# Nanobody design against a Prevotella DUF4286 protein

The target is a DUF4286 domain-containing protein from an unclassified Prevotella.

Target sequence: MILLNTSFHLDSVLRDEFLSWINDVYKPAISSSGNFSDFLFARILEEVGQGVDAYCFQCRSASESDAKDWRDNAGVKLMSSFARRFPERVVYFTTLMEIL

Starting nanobody, numbered sequentially like the target: QVQLQESGGGLVQAGGSLRLSCAASGRTIFVNTMGWFRQAPGKEREFVAAINLRTGSTYDADSVKGRFAISRDNAKNTVYLQMNSLKPEDTAVYYCAATNKQMGKLSEEDINYWGQGTQVTVSS

Here is the predicted structure of the unmutated complex.
Amino acid sequence: MILLNTSFHLDSVLRDEFLSWINDVYKPAISSSGNFSDFLFARILEEVGQGVDAYCFQCRSASESDAKDWRDNAGVKLMSSFARRFPERVVYFTTLMEIL
Amino acid sequence: QVQLQESGGGLVQAGGSLRLSCAASGRTIFVNTMGWFRQAPGKEREFVAAINLRTGSTYDADSVKGRFAISRDNAKNTVYLQMNSLKPEDTAVYYCAATNKQMGKLSEEDINYWGQGTQVTVSS
Repeated sequence: MILLNTSFHLDSVLRDEFLSWINDVYKPAISSSGNFSDFLFARILEEVGQGVDAYCFQCRSASESDAKDWRDNAGVKLMSSFARRFPERVVYFTTLMEIL
Repeated sequence: QVQLQESGGGLVQAGGSLRLSCAASGRTIFVNTMGWFRQAPGKEREFVAAINLRTGSTYDADSVKGRFAISRDNAKNTVYLQMNSLKPEDTAVYYCAATNKQMGKLSEEDINYWGQGTQVTVSS
């Protein structure tokens, strides 16, 4: 079982716009692929920097190749669009992991 | 804002080695990837190498693979470019670059911040 994890750091003033983007753009896009399940979206409580909010979006896939294909195609386009929208105020980190 | 400061450029004989440094300051928490580009006289700026600051994963351009190695020291917010087996064709101004995007090979359009550049000259 594969875990696709994306962590986000953003300027706290962008919280509402980011939450809207997660719900209106990111979730629908990754859900519609049909390759992922067990979606989890959480705010990270540990401080990562002054005035910076952190979040994690996770989901699972039974296929490593399907998860990589999404990350490297639809996923990279979606994340590049996100990063371009807020070039100095957001960052993201995507990691594929095997659940042991 | 993020500021990038290069150092370590200079004149070296072919076959020699040089290490470039790029120190980042400011709101560096929003930087995912740092790397190097270079521009030889009369040519367009080209990608050299990149490193993901969270994972340490690296990507080298084919023209420098096996000769150059990019590395990082996150405690100092600094990346390094170790350049070995230098050739006259490596002569260029080397620019440090930073982006908030997670990528292997970088394009100029992805870059949020550029350094001022440091000259590397390889004599035959």

All structures and binding effects here are computed rather than measured, so they may be mistaken.

## The CDR loops and the target's strands

Trial 1. The template, meaning the best design so far, is at first the starting nanobody. What does F30Y + N32W + Q102Y + N112M do across its CDR1 and CDR3?

Prediction: A large loss, and the template stays. In the template, binder Phe30 nestles among target residues including His9, Leu10 and Val90, while binder Asn32 and Gln102 hydrogen-bond to target Tyr92 and binder Asn112 touches target Pro87. The variant has no reliable placement. Bulkier side chains may crowd the site, but no single swap can be blamed.

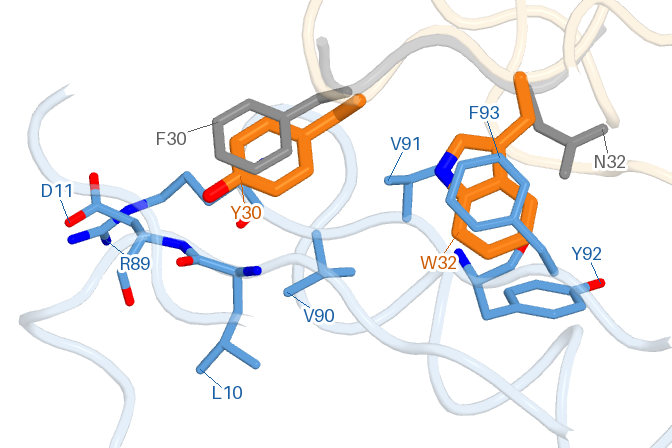
F30Y + N32W laid onto the earlier pose near target Leu10, Val90 and Tyr92, with old side chains gray, new ones orange and target residues blue. The close-ups each come from a single predicted structure, whose polar contacts are dashed; the text counts only contacts that most of the models share.

Trial 2. What follows from Y113F in CDR3?

Prediction: A gain, so Phe113 enters the template. Both rings rest against target Glu88. The tyrosine hydroxyl has no evident partner and may be dispensable, but the unchanged contact does not explain the gain.

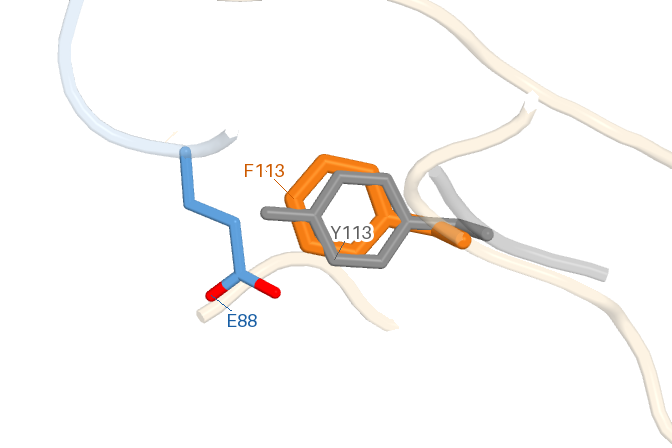
Y113F beside target Glu88.

Trial 3. How does R54Y in CDR2 fare?

Prediction: The modelled interaction gets stronger, and the swap is kept. Binder Arg54 touches only target Phe93, whereas tyrosine also reaches target His9 and Val91. A flat ring plausibly suits this largely nonpolar strand surface, even though binder Asn32 loses touch with target Phe93.

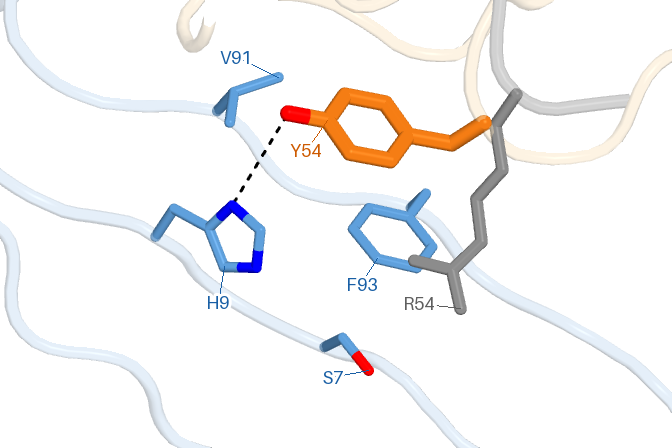
R54Y with target His9, Val91 and Phe93.

Trial 4. What happens with N32S + Y54L + N100D + F113W, spanning all the CDRs?

Prediction: The set is computed to be highly unfavorable and is dropped. No dependable pose emerges. In the template, binder Asn100 hydrogen-bonds to the backbone of target Ala83, Phe86 and Val90, and aspartate lacks its amide donor. That is a plausible cause, but the other swaps also disturb contacts, with target Tyr92, Phe93 and Glu88.

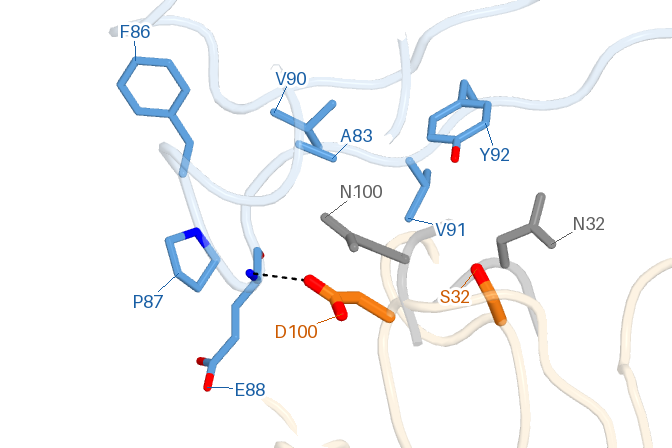
N100D + N32S near target Ala83, Phe86, Val90 and Tyr92.

## Around the target's Pro87 and Val48 loops

Trial 5. What is the effect of N112F in CDR3?

Prediction: A loss, leaving the template as it is. Binder Asn112 and its replacement both lie against target Pro87. Aromatic rings often pair well with proline, but this one finds no additional partner, and the contacts give no clear reason for the loss.

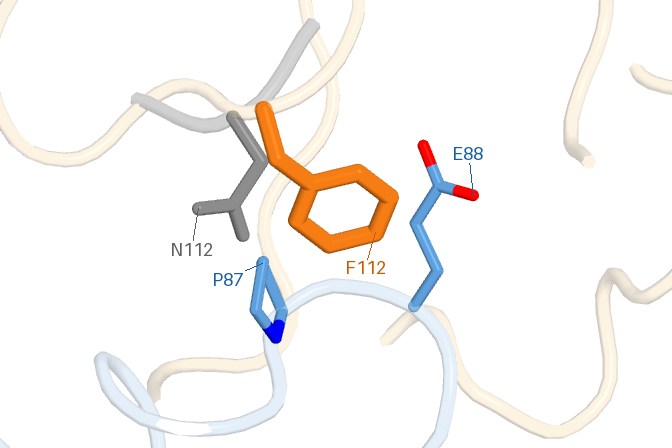
N112F near target Pro87 and Glu88.

Trial 6. How does the template respond to I29V + V31A + Y54I + N112H?

Prediction: The modelled interaction gets much weaker, and none of the swaps is kept. In the template, binder Ile29 meets target Val48, binder Val31 grazes target Val91, binder Tyr54 covers the strand surface and binder Asn112 touches target Pro87. The variant cannot be placed with confidence. Trimming several nonpolar side chains may remove too much packing, though their effects cannot be separated.

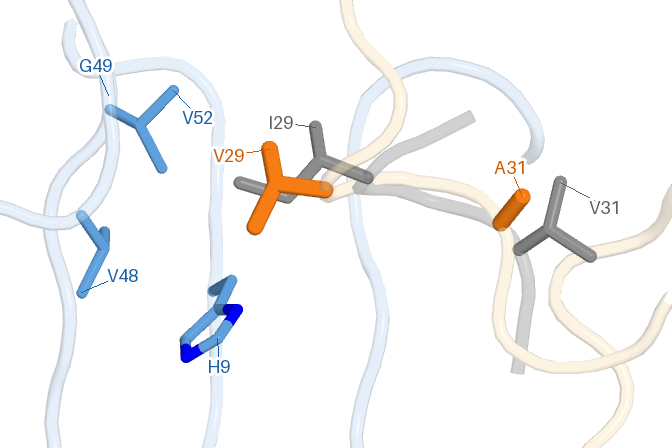
I29V + V31A near target His9, Val48 and Val52.

Trial 7. What does N100F do in CDR3?

Prediction: A large loss, so Asn100 stays. Its amide bonds to the backbone of target Ala83, Phe86 and Val90, where a helix gives way to a loop and a strand. Phenylalanine is bigger and cannot form those bonds, which probably explains why no convincing pose remains.

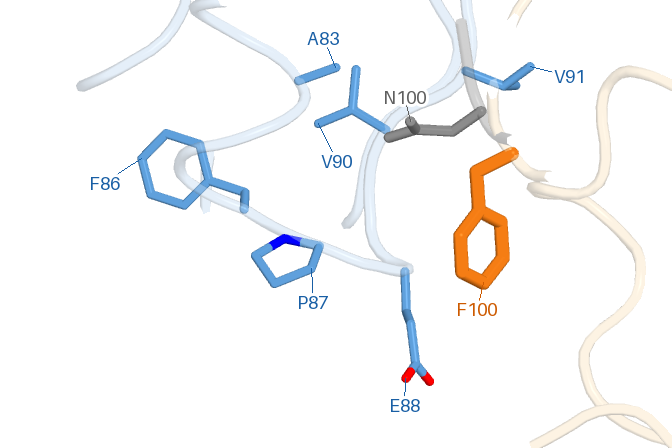
N100F with target Ala83, Phe86, Pro87 and Val90.

## The pocket beside target His9

Trial 8. What comes of F30L in CDR1?

Prediction: The swap is computed to be very unfavorable and is discarded. Binder Phe30 touches target His9, Leu10, Asp11, Val52 and the stretch from Glu88 to Val91. Leucine retains only target His9 and Arg89, and binder Ile29 slips off target Val48. Hydrophobicity alone seems insufficient without the broad ring.

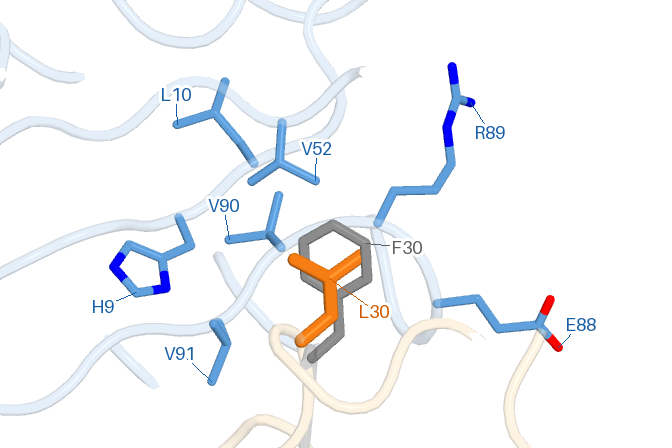
F30L among target His9, Leu10, Val52 and Arg89.

Trial 9. And F30W at the same position?

Prediction: The modelled interaction gets weaker, so Phe30 remains. Tryptophan keeps all of phenylalanine's partners and adds a hydrogen bond to the backbone of target Glu88. However, binder Arg27 loses its salt bridge to target Asp11, and binder Ile29 leaves target Val48. The larger ring may fit only by displacing the rest of CDR1.

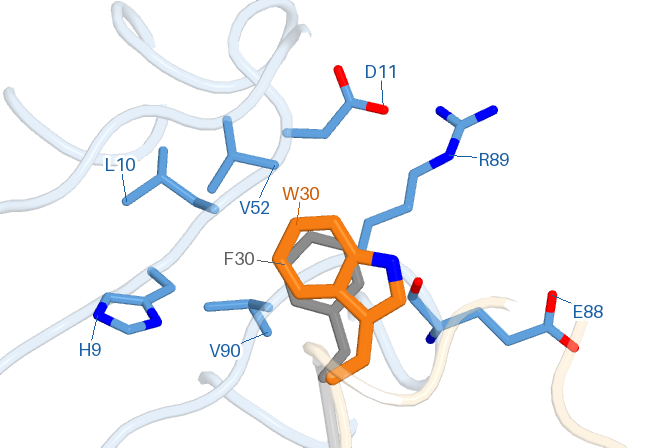
F30W among target His9, Asp11, Glu88 and Val90.

## Target Tyr92 to Thr94 and the preceding loop

Trial 10. What does Q102D change in CDR3?

Prediction: Essentially nothing, and the template keeps Gln102. Either residue lies along target Tyr92 and Phe93, bonds to Tyr92 through its own backbone, and bonds to the backbone of target Thr94. A shorter, acidic side chain evidently can preserve this arrangement.

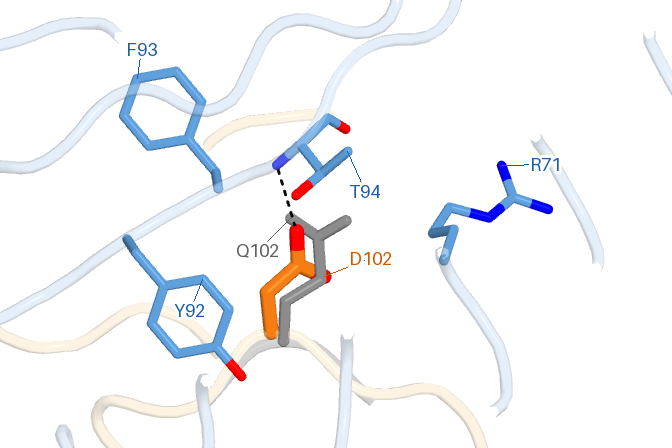
Q102D alongside target Tyr92, Phe93 and Thr94.

Trial 11. How does T55K in CDR2 turn out?

Prediction: It is computed to be unfavorable and is not adopted. Binder Thr55 only brushes target Thr94, as does lysine, whose charge finds no partner. Binder Asn100 picks up a bond to the backbone of target Pro87, so the contacts leave the loss unexplained.

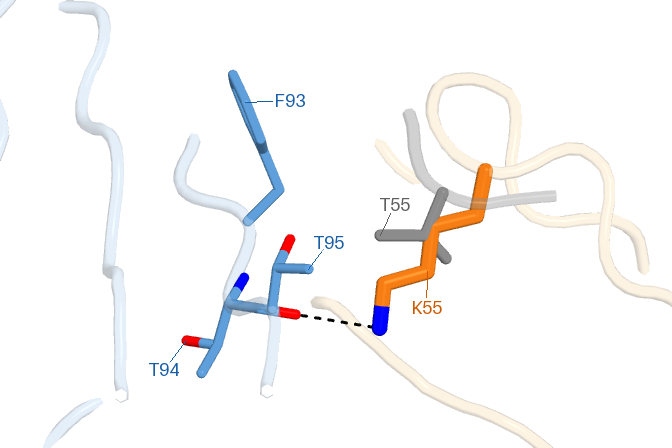
T55K near target Phe93, Thr94 and Thr95.

Trial 12. What results from N112I in CDR3?

Prediction: A loss, and the template is unchanged. Isoleucine touches target Pro87 just as asparagine does. Nearby, binder Asn100 trades its backbone partner from target Phe86 to Pro87, which may or may not matter. As in trial 5, a more hydrophobic residue here is not enough by itself.

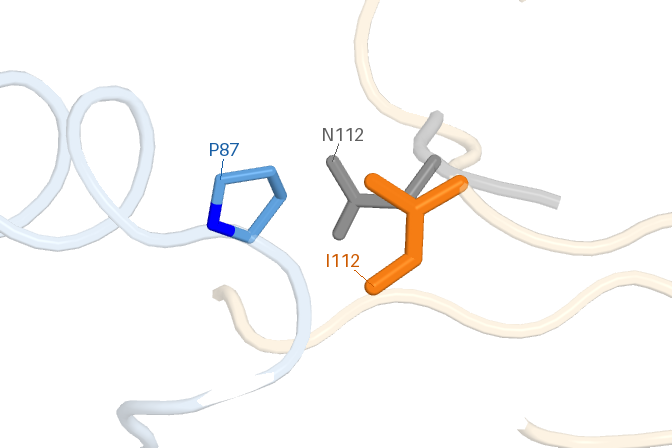
N112I beside target Pro87.

## The target's helix and neighboring strands

Trial 13. What does K101F + Q102E + G104V + N112F do in CDR3?

Prediction: The modelled interaction gets stronger, and the whole set joins the template. Binder Lys101 sits uncomfortably near the positive charge of target Arg84. Phenylalanine removes that repulsion and spreads over target Ser80, Ala83, Arg84 and Tyr92. Binder Glu102 keeps glutamine's bonds and adds another to target Thr94, while binder Val104 just grazes target Asp72.

Binder Phe112 now reaches target Arg84 as well as Pro87. Since N112F alone was a predicted loss, it may depend on its new neighbors or simply be outweighed by them. No swap can take sole credit.

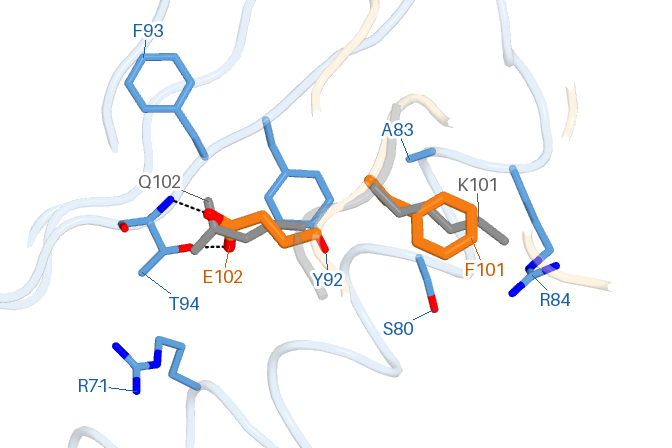
Q102E + K101F with target Ser80, Arg84, Tyr92 and Thr94.

Trial 14. How does F30H in CDR1 compare with this template?

Prediction: A large loss, so the swap is rejected. Binder Phe30 fills the pocket lined by target Leu10, Val52 and Val90, whereas the histidine variant has no trustworthy pose. Histidine is aromatic but smaller and more polar. Together with leucine and tryptophan, it suggests that both size and nonpolar character matter.

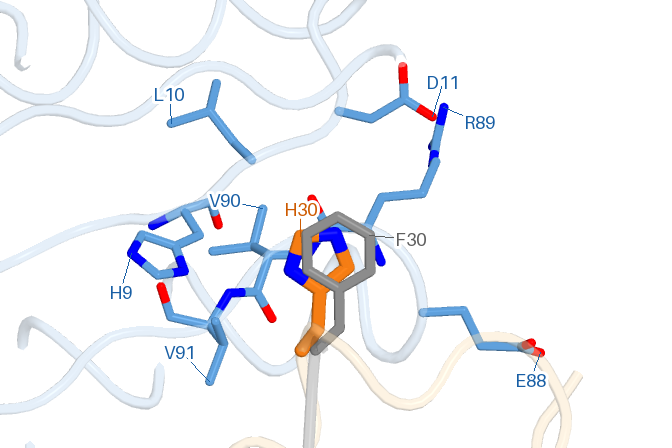
F30H laid onto the earlier pose near target His9, Leu10 and Val90.

Trial 15. What is the outcome of Y54N + T55G + M103H in CDR2 and CDR3?

Prediction: The combination is computed to be favorable and becomes the template. Binder Asn54 keeps target Phe93 but gives up His9 and Val91, and binder Gly55 has no lasting contact. Binder His103 reaches target Val76 on the helix, where methionine had no stable partner.

Elsewhere, binder Asn32 gains target Val91, and the backbone of binder Glu109 bonds to target Arg84. Binder Arg27 loses its salt bridge, and binder Phe101 leaves target Tyr92. Closer engagement of the helix may offset these losses, but the swaps are not tested separately.

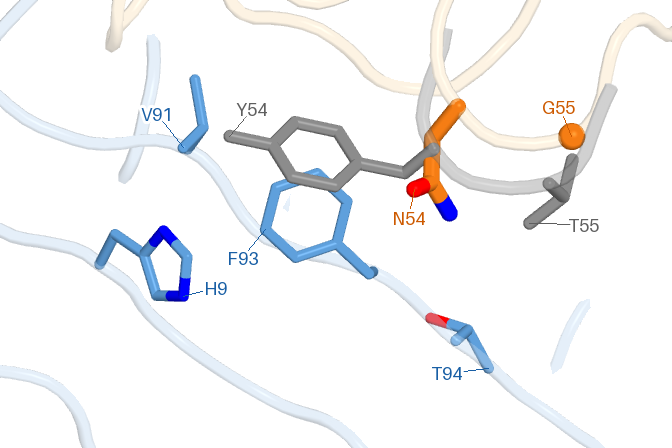
Y54N + T55G near target His9, Val91, Phe93 and Thr94.

Trial 16. What does F112E do in CDR3?

Prediction: The modelled interaction gets far weaker, and Phe112 stays. The ring lies against target Arg84 and Pro87. Glutamate keeps Pro87 and bonds to the backbone of target Glu88, but loses Arg84 instead of forming a salt bridge with it. Binder Glu109 also lets go of target Arg84, and binder Asn100 of target Pro87. In this template the ring seems to support the surrounding contacts, and an acid near target Glu88 may be repelled.

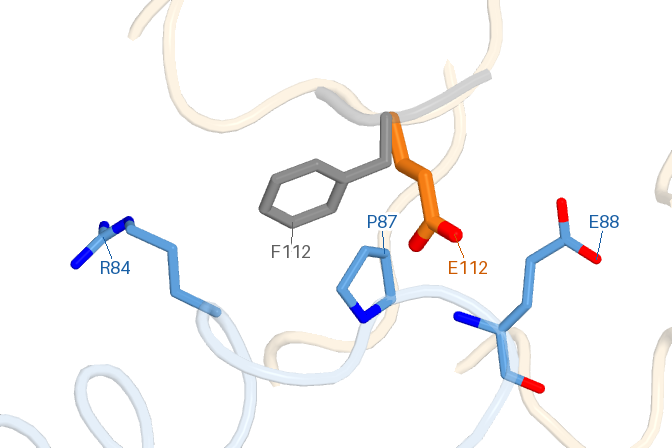
F112E with target Arg84, Pro87 and Glu88.

Trial 17. What happens with N100Y in CDR3?

Prediction: A large loss, and the template stands. Binder Asn100's bonds to the backbone of target Ala83, Phe86 and Val90 disappear. The nanobody adopts a different pose, with Tyr100 touching target Val25 and bonding to the backbone of target Asp24. As with phenylalanine, a bulky ring seems unable to replace the small amide.

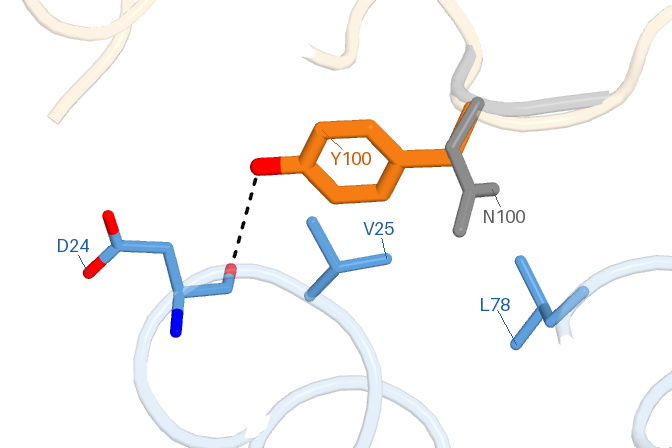
N100Y near target Asp24, Val25 and Leu78, with the old binder laid onto the new pose.

## The resulting design

The best design is the template from trial 15, which carries R54N + T55G + K101F + Q102E + M103H + G104V + N112F + Y113F. It shows a large predicted gain over the start, and its interface is modelled with confidence.

Final sequence: QVQLQESGGGLVQAGGSLRLSCAASGRTIFVNTMGWFRQAPGKEREFVAAINLNGGSTYDADSVKGRFAISRDNAKNTVYLQMNSLKPEDTAVYYCAATNFEHVKLSEEDIFFWGQGTQVTVSS

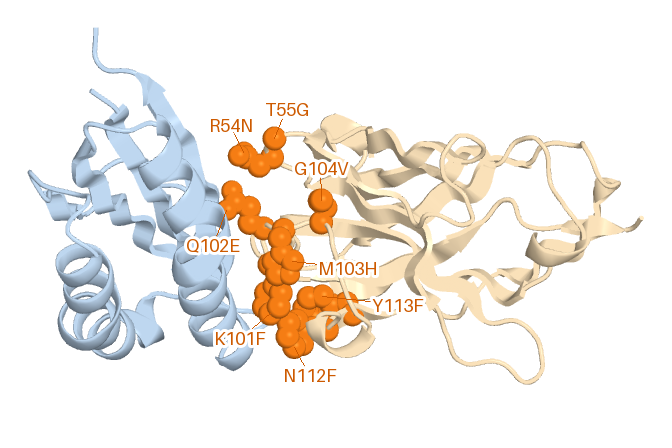
The final complex, with the target pale blue, the binder pale orange and side chains that differ from the start shown as orange spheres.

## What this target wants from a binder

The predictions favor two anchors above all. One is phenylalanine at binder position 30, filling the pocket around target His9, Leu10, Val52 and Val90. The other is asparagine at binder position 100, hydrogen-bonding to the backbone of target Ala83, Phe86 and Val90.

Along target Tyr92 to Thr94, the favored designs keep polar partners: Asn32 and a glutamine, aspartate or glutamate at binder position 102. Binder position 54 meets target Phe93, with tyrosine preferred to arginine, and asparagine working in combination with Gly55 and His103.

Over the target helix and Pro87 loop, the predictions favor phenylalanines at binder positions 101, 112 and 113, with His103 against target Val76 and Asp110 forming a salt bridge to target Arg84. Only Phe113 among these is shown to help on its own, and Phe112 is favored only in the remodelled CDR3.

The predictions argue against leucine, histidine or tryptophan at binder position 30, aromatic rings at 100, lysine at 55, and isoleucine or glutamate at 112. A positive charge at 101, beside target Arg84, is probably also best avoided.